# Mutating a nanobody against an EthD domain-containing protein

The target is an EthD domain-containing protein from Xanthomonadales.

Target sequence: MIRLNILYPNTPGTRFDIDYYLATHMPMAKRLFGDVLKEVTLEYGMAGVEPGSPPAYIMSCHMRFESIEAFMDAWSQIGEQLGGDIPNYTDAAPLIQFSRIVPFD

Starting nanobody, numbered sequentially rather than by an antibody scheme: QVQLQESGGGLVQAGGSLRLSCAASGTLSSKNTPGWYRQAPGKEREFVATIISPDLIYYADSVKGRFTISRDNAKNTVYLQMNSLKPEDTAVYYCAVFDLRNFKANYWGQGTQVTVSS

This is the structural model for those sequences.
Amino acid sequence: MIRLNILYPNTPGTRFDIDYYLATHMPMAKRLFGDVLKEVTLEYGMAGVEPGSPPAYIMSCHMRFESIEAFMDAWSQIGEQLGGDIPNYTDAAPLIQFSRIVPFD
Amino acid sequence: QVQLQESGGGLVQAGGSLRLSCAASGTLSSKNTPGWYRQAPGKEREFVATIISPDLIYYADSVKGRFTISRDNAKNTVYLQMNSLKPEDTAVYYCAVFDLRNFKANYWGQGTQVTVSS
């Protein structure tokens, strides 16, 4: 089990169209990935921890896949369409990593 | 802009070996994710192998133990060593390079035919 973490930095002047992201982009992502995408968690930035500071990220997206191989296979077929849609909702350059899910109680 | 050209395909008997090469025009960044994909007649293109980093190399289950992906940054080239070839490995093999940092740049080669006869 792995996660793809996609973090959209909150740089001053960054455009992020949350209505488009939630109404168009993410539904398209779920549809294109199909059963390969096991879970999605979205987090909208509220604030930084320093008093009065803005959040470090406007939006954080966490997608769960069974494996890197499953993600790469799917991405090879849908990545141009899904990645090509990014300019329609943001001009941020997302920070992206693969994460292994570590169980913790 | 990156252009990719595969070579090394051909006809080989089952049990044989081939080495595919993927030469990139321009500089292939160490931050790009190169990989190999294949498409058999009447089937969808499928994942074969990728190098995310020297410590993160992944293979399709069907090729594990038989195929090895590598890269030579000095030659701007990615390789696929294919050993113990089977008729079911018959396909057009594509080199691809993804820029997963921003999802903006996916580059595909033209493909090279690999045919494995029994």

Every structure and change in binding described here comes from a computational prediction, not an experiment.

## I52L and Y58D

With I52L and Y58D in CDR2, the nanobody is a much poorer predicted binder than the starting design, which remains the baseline. Originally, binder Ile52 rests against target Phe98, and binder Tyr58 against target Ile68 and Glu69. The variant has no reliable pose. Aspartate removes a broad ring and brings a negative charge toward Glu69, a plausible problem, though the two mutations cannot be separated here.

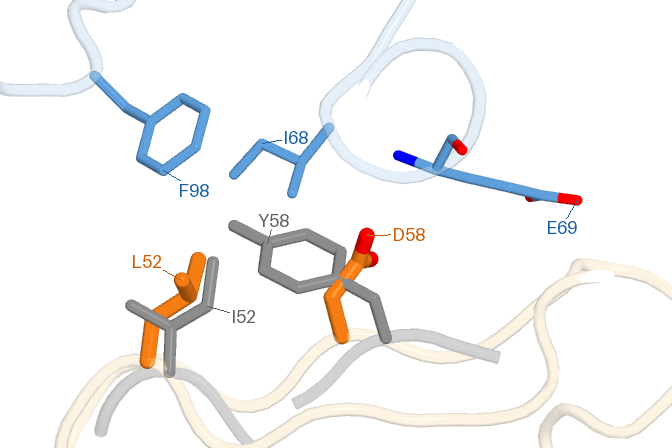
Y58D and I52L near target Ile68, Glu69 and Phe98, with old side chains in gray, new ones in orange and target residues in blue. Throughout, dashed lines are the polar contacts of just the one model drawn; the description keeps to bonds found in a majority of the models.

## N102T and N106Q

The CDR3 pair N102T and N106Q gives a better predicted binder and becomes the baseline. Binder Asn106 only grazes target Trp75, Gly79 and Glu80. Glutamine, one carbon longer, hydrogen-bonds to the Trp75 backbone and packs against the other two. Binder Thr102, like the asparagine it replaces, just brushes target Ile86 and Ile96. Nearby, binder Phe103 gains target Leu4, while binder Leu100 loses Trp75. The glutamine's reach is an attractive explanation, although it is not tested alone.

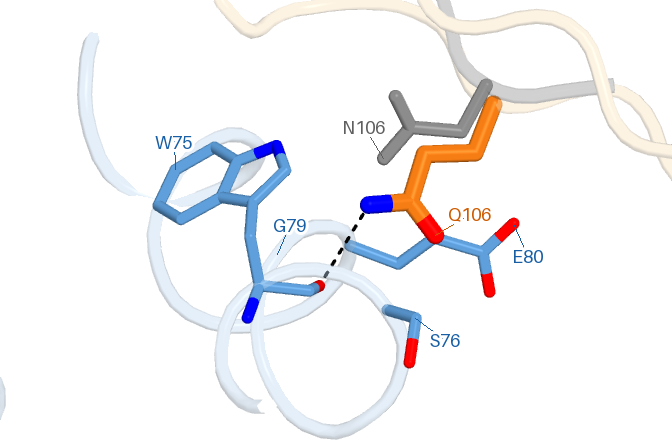
N106Q beside target Trp75, Ser76, Gly79 and Glu80.

## L100V and F103M

Combining L100V and F103M in CDR3 yields a far poorer predicted binder. In the baseline, binder Leu100 touches target Met72 and Phe98, while binder Phe103 sits among target Leu4, Ile6, Trp75, Ile86 and Ile96. Valine is shorter than leucine, and methionine is slimmer and more flexible than phenylalanine. Together they may fill this hydrophobic patch less well, but the variant's placement is too uncertain to tell.

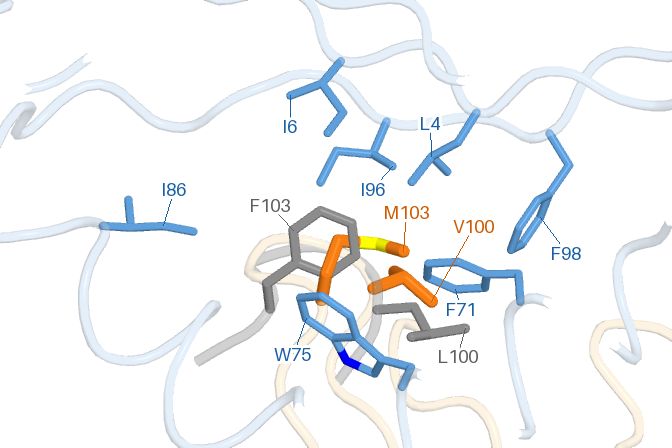
F103M and L100V among target Ile6, Trp75, Ile86, Ile96 and Phe98.

## Y59L and L100I

The variant carrying Y59L and L100I is also a much poorer predicted binder. Binder Tyr59, in CDR2, has only a glancing contact with target Glu69, whereas binder Leu100 packs against target Met72 and Phe98. No trustworthy pose emerges for the variant. Isoleucine, like valine, branches close to the backbone, which may be awkward at position 100, although both come with a second mutation.

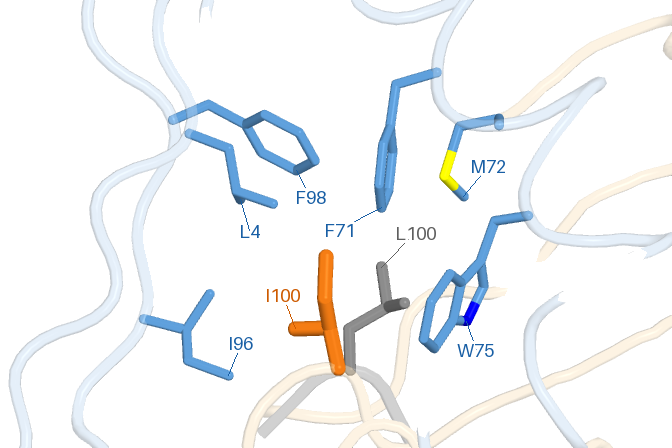
L100I near target Phe71, Met72, Trp75 and Phe98.

## Y58H and F103Y

Y58H with F103Y makes a far poorer predicted binder, and the baseline stands. Histidine offers a smaller, more polar ring where binder Tyr58 covers target Ile68 and Glu69. Tyrosine adds a hydroxyl to binder Phe103, whose surroundings are largely nonpolar. Burying a hydroxyl without a partner is generally costly, but the model cannot place this variant with confidence, so the cause stays open.

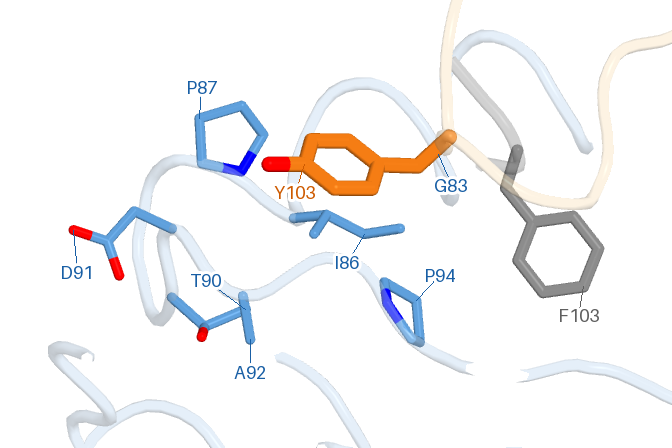
F103Y with target Gly83, Ile86, Pro87 and Pro94.

## T50L and Q106L

Introducing T50L in CDR2 and Q106L in CDR3 produces a much poorer predicted binder. Binder Thr50 lies against target Met72, and leucine would need more room there. At binder position 106, leucine lacks the amide that lets glutamine bond to the backbone of target Trp75. Either could matter, and there is no dependable pose to decide between them.

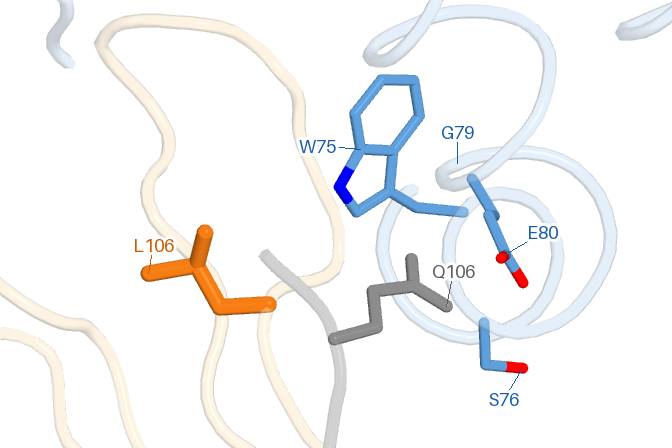
Q106L beside target Trp75, Ser76, Gly79 and Glu80.

## L28I, F103L and Q106T

Together, L28I, F103L and Q106T give a poorer predicted binder. Binder position 28, in CDR1, has no consistent target contact before or after. Binder Leu103 keeps target Ile6, Trp75 and Ile96 but gives up Leu4 and Ile86. Binder Thr106 loses both the glutamine's hydrogen bond and its packing on target Gly79 and Glu80. Threonine is polar, but it appears too short for this job.

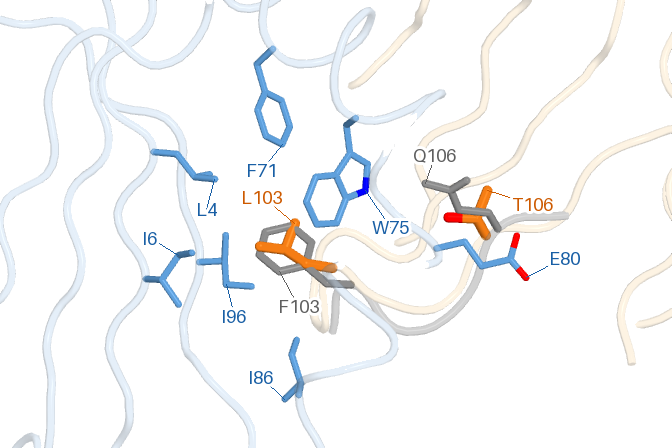
F103L and Q106T near target Ile6, Trp75, Glu80, Ile86 and Ile96.

## P34L, F103L and Q106S

A much poorer predicted binder results from P34L, F103L and Q106S. Binder Leu103 now lies against target Trp75, Ile86 and Ile96, while binder Ser106 only skims target Glu80, again suggesting insufficient reach. Binder Tyr37 gains a hydrogen bond to the backbone of target Met72, but binder Thr50 loses its contact with that residue. Neither proline nor leucine at CDR1 position 34 steadily touches the target, so any effect there is probably indirect.

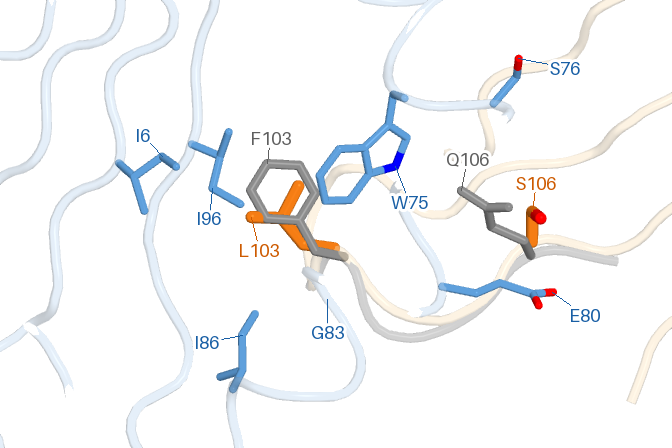
F103L and Q106S near target Trp75, Glu80, Ile86 and Ile96.

## Y58I, L100F and T102D

With Y58I, L100F and T102D, the nanobody is a comparable predicted binder, and the baseline is kept. Binder Ile58 preserves the packing on target Ile68 and Glu69. Binder Phe100 trades target Phe98 for Phe71 and Trp75 while retaining Met72, and binder Asp102 stays peripheral. Elsewhere, binder Leu56 gains target Ile68, binder Phe103 loses target Leu4, and binder Asp61 approaches the like-charged target Glu69. Gains and losses may roughly cancel.

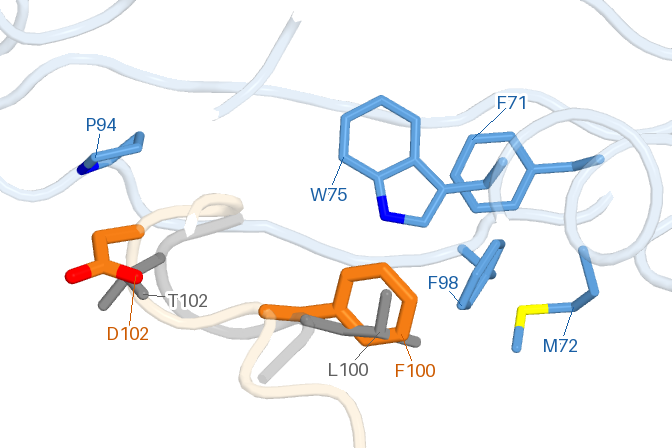
L100F and T102D with target Phe71, Met72, Trp75, Pro94 and Phe98.

## P54G and F103L

P54G and F103L make a better predicted binder, and both are carried forward. Binder Leu103 contacts target Ile6, Trp75 and Ile96, dropping Leu4 and Ile86. Its neighbor Lys104 now packs on target Ile86 and Pro87, while binder Leu100 leaves target Met72. CDR2 position 54 makes no steady contact either way, though glycine may loosen the loop.

Unlike the earlier F103L variants, this one retains binder Gln106, suggesting that leucine need not have caused their decline. Whether it helps in its own right cannot be separated from P54G.

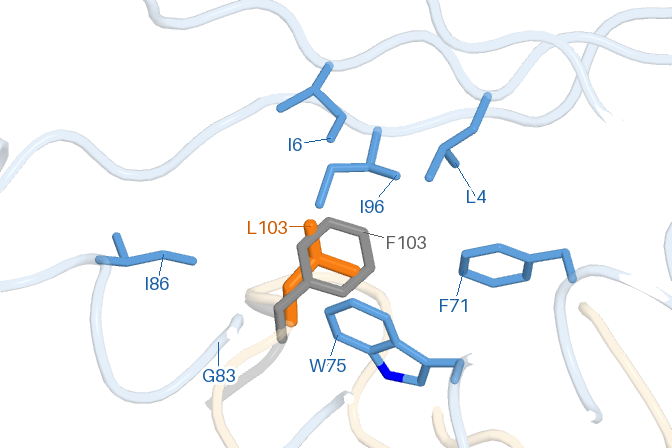
F103L among target Leu4, Ile6, Trp75, Ile86 and Ile96.

## L100Y and K104R

Against this new baseline, L100Y plus K104R is a far poorer predicted binder. Binder Tyr100 loses the leucine's packing on target Phe98 and merely grazes target Ile96. Binder Arg104 keeps target Pro87 but exchanges Ile86 for Gly83, and binder Ile52 picks up target Ile68. Since an earlier variant accommodates phenylalanine at position 100, the hydroxyl is a likelier suspect than the ring, though the accompanying mutations differ.

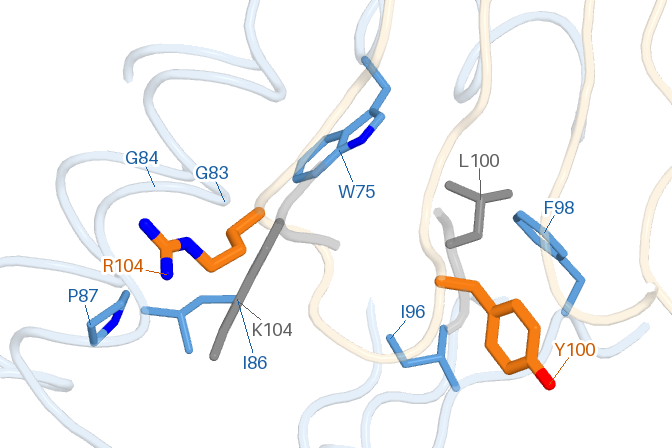
L100Y and K104R near target Gly83, Ile86, Pro87, Ile96 and Phe98.

## I52L and L103Y

Pairing I52L with L103Y leaves a poorer predicted binder. Binder Leu52 holds target Phe98 and adds Ile68. Binder Tyr103, however, abandons target Ile6, Trp75 and Ile96 for Gly83, Ile86 and Pro87, and binder Lys104 loses its contacts with the last two. The larger, more polar side chain seems unsuited to the leucine's site, which also fits the earlier F103Y variant.

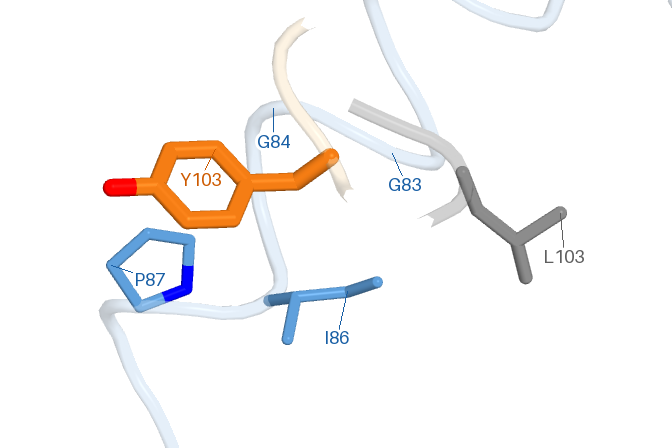
L103Y in an overlay of the two designs, with target Gly83, Gly84, Ile86 and Pro87.

## F98V, L100M and R101I

The CDR3 mutations F98V, L100M and R101I add up to a much poorer predicted binder. The binder's own Phe98 spans target Met72, Trp75 and Ser76, whereas valine reaches only Trp75. Binder Thr50 also loses Met72. Binder Met100 still packs on the target's Phe98, and binder position 101 remains marginal beside target Pro94 and Ile96. Reduced coverage of the helical surface is the most apparent explanation.

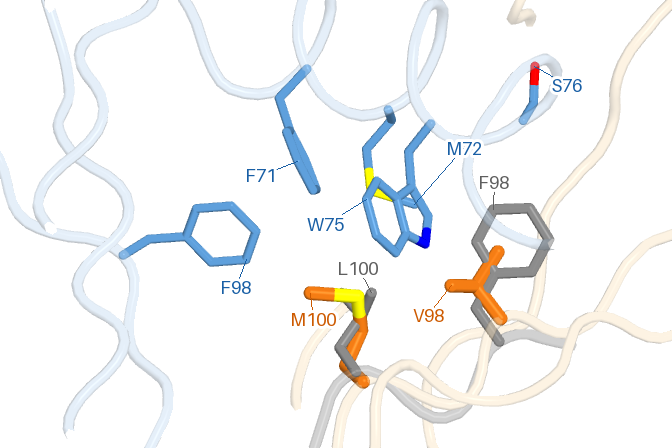
L100M and F98V near target Met72, Trp75, Ser76 and Phe98.

## T50I, Y59F and F98N

T50I, Y59F and F98N likewise produce a far poorer predicted binder. Binder Ile50 maintains contact with target Met72, and binder Phe59 is as peripheral to target Glu69 as the tyrosine. Small, polar Asn98 in the binder scarcely reaches target Met72 and Trp75, and binder Gln106 loses its packing on target Glu80. Together with the valine variant, this suggests that binder position 98 needs a broad hydrophobic side chain.

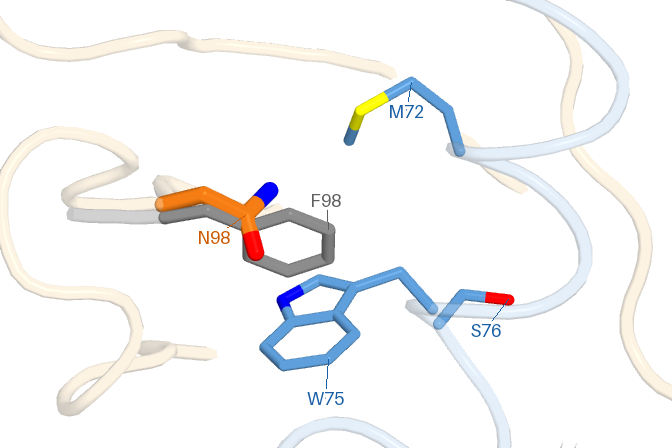
F98N beside target Met72, Trp75 and Ser76.

## Y58I, T102V and L103M

The baseline stays ahead of Y58I, T102V and L103M, which form a poorer predicted binder. Binder Ile58 and Met103 keep their predecessors' contacts, and binder Val102 just brushes target Ile86. Binder Lys104 shifts from target Ile86 and Pro87 to Gly83. Binder Asp61 gains a backbone hydrogen bond with target Glu69 but also brings like charges together, as in the other Y58I variant. These secondary shifts may account for the decline.

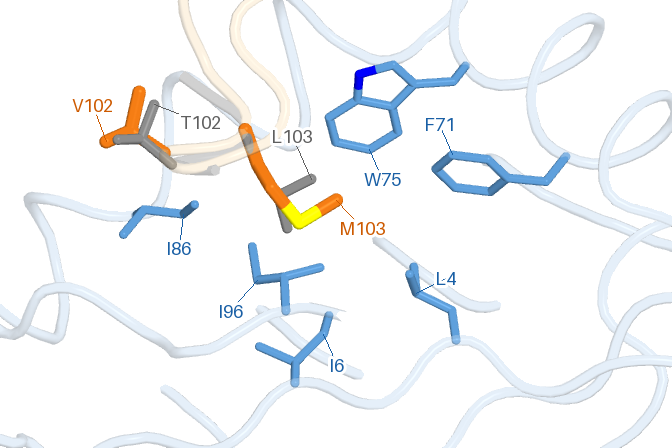
L103M and T102V among target Ile6, Trp75, Ile86 and Ile96.

## T33V, I52V and Y58H

With T33V, I52V and Y58H, the design is a much poorer predicted binder. CDR1 position 33 remains at the fringe of target Met72, and binder Val52 still meets target Phe98. Binder His58 keeps target Ile68 and Glu69 and even hydrogen-bonds to the glutamate, while binder Lys104 loses target Pro87. The contacts do not explain so large a drop, and an added hydrogen bond evidently guarantees nothing.

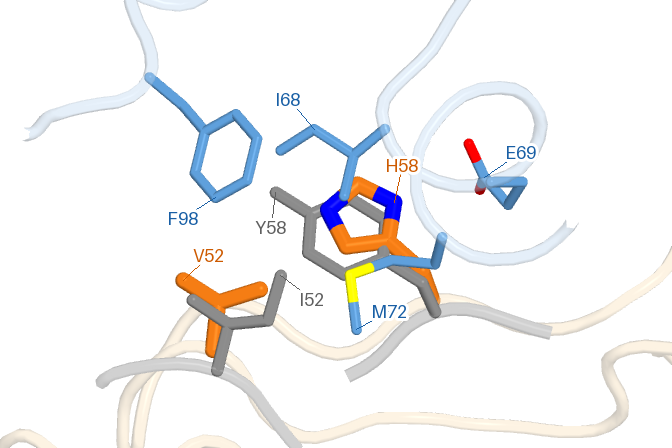
Y58H and I52V near target Ile68, Glu69, Met72 and Phe98.

## T50S and L103R

T50S combined with L103R is a far poorer predicted binder. Serine removes a methyl group from binder Thr50, which lies against target Met72. Arginine introduces a charge where binder Leu103 meets the hydrophobic target residues Ile6, Trp75 and Ile96. Burying that charge would probably be expensive, but with no convincing pose this remains an inference.

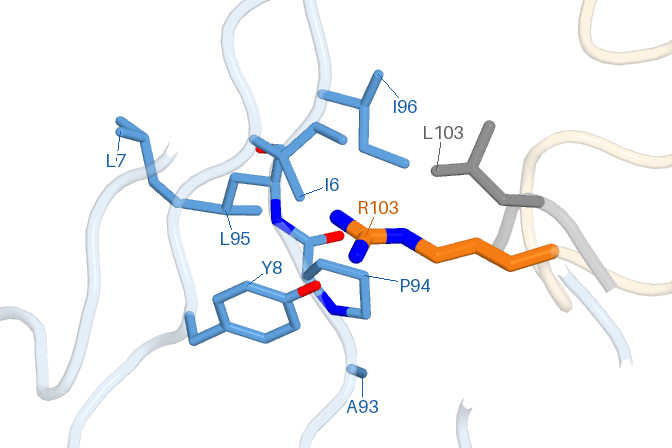
L103R in an overlay of the two designs, with target Ile6, Tyr8, Pro94 and Ile96.

## I52L, Y59V and K104R

I52L, Y59V and K104R yield a better predicted binder, which becomes the baseline. Binder Leu52 bridges target Ile68 and Phe98, where isoleucine reaches only Phe98. Binder Arg104 preserves the lysine's packing on target Ile86 and Pro87, and binder Val59 stays marginal to target Glu69. The extra hydrophobic contact may help, though no mutation is isolated. I52L and K104R both appear in poorer predicted binders above, so their partners probably matter there.

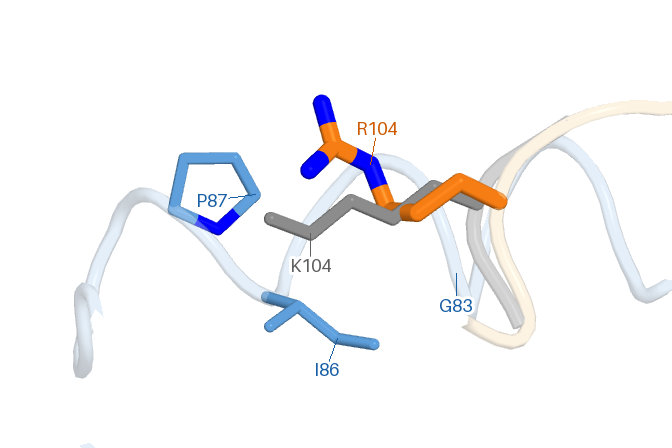
K104R beside target Gly83, Ile86 and Pro87.

## Y58F, V59R and R104Y

Adding Y58F, V59R and R104Y gives a much poorer predicted binder, so none is retained. Binder Phe58 keeps target Ile68 and Glu69, and binder Arg59 hardly engages Glu69 despite its opposite charge. Binder Tyr104 moves from target Ile86 and Pro87 to Gly83 and Gly84. Binder Leu103 gains Ile86, but binder Phe98 loses target Met72. A rigid ring may follow this edge of the site less well than a long, flexible chain.

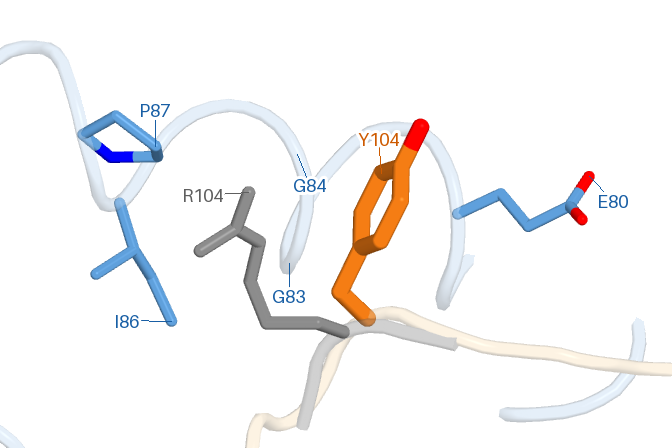
R104Y near target Gly83, Gly84, Ile86 and Pro87.

## The resulting design

The best design carries I52L, P54G, Y59V, N102T, F103L, K104R and N106Q. It is a far better predicted binder than the starting nanobody, and its interface is modelled with confidence.

Final sequence: QVQLQESGGGLVQAGGSLRLSCAASGTLSSKNTPGWYRQAPGKEREFVATILSGDLIYVADSVKGRFTISRDNAKNTVYLQMNSLKPEDTAVYYCAVFDLRTLRAQYWGQGTQVTVSS

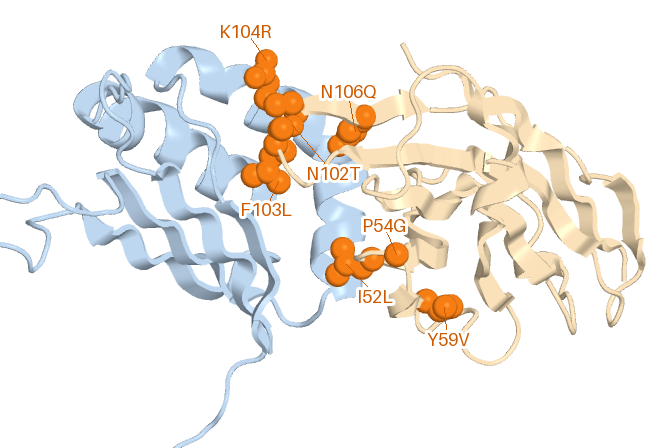
The whole final complex, with the target in pale blue, the binder in pale orange and the side chains that differ from the start as orange spheres.

## What this target wants from a binder

The predictions favor hydrophobic coverage of the target's helical surface and neighboring strands. Because mutations always come in groups, the preferences at individual positions are inferences.

In CDR3, the favored design has a broad aromatic at binder position 98, covering target Met72, Trp75 and Ser76. Binder position 103 suits leucine or phenylalanine against target Ile6, Trp75 and Ile96. Binder Leu100 meets target Phe98, and only phenylalanine replaces it without a predicted loss. Arginine or lysine at binder position 104 lies along target Ile86 and Pro87, while binder Gln106 has the length and polarity to reach the Trp75 backbone.

In CDR2, the predictions favor compact Thr50 against target Met72, Leu52 between target Ile68 and Phe98, and Tyr58 over target Ile68 and Glu69.

The framework also carries part of the interface, though it is never mutated here. Binder Tyr37 and Trp108 pack on target Ser76, and binder Phe47 covers target Glu69, Met72 and Asp73. Backbone hydrogen bonds link binder Arg45 to target Gln77 and Phe47 to Asp73, and binder Lys64 forms a salt bridge with Glu69.

On the binder, the predictions argue against shrinking position 98, shortening position 106 or removing its amide, and placing tyrosine or arginine at 103. Valine, isoleucine, methionine or tyrosine at 100, aspartate or histidine at 58, and replacements of Thr50 likewise occur only in much poorer predicted binders.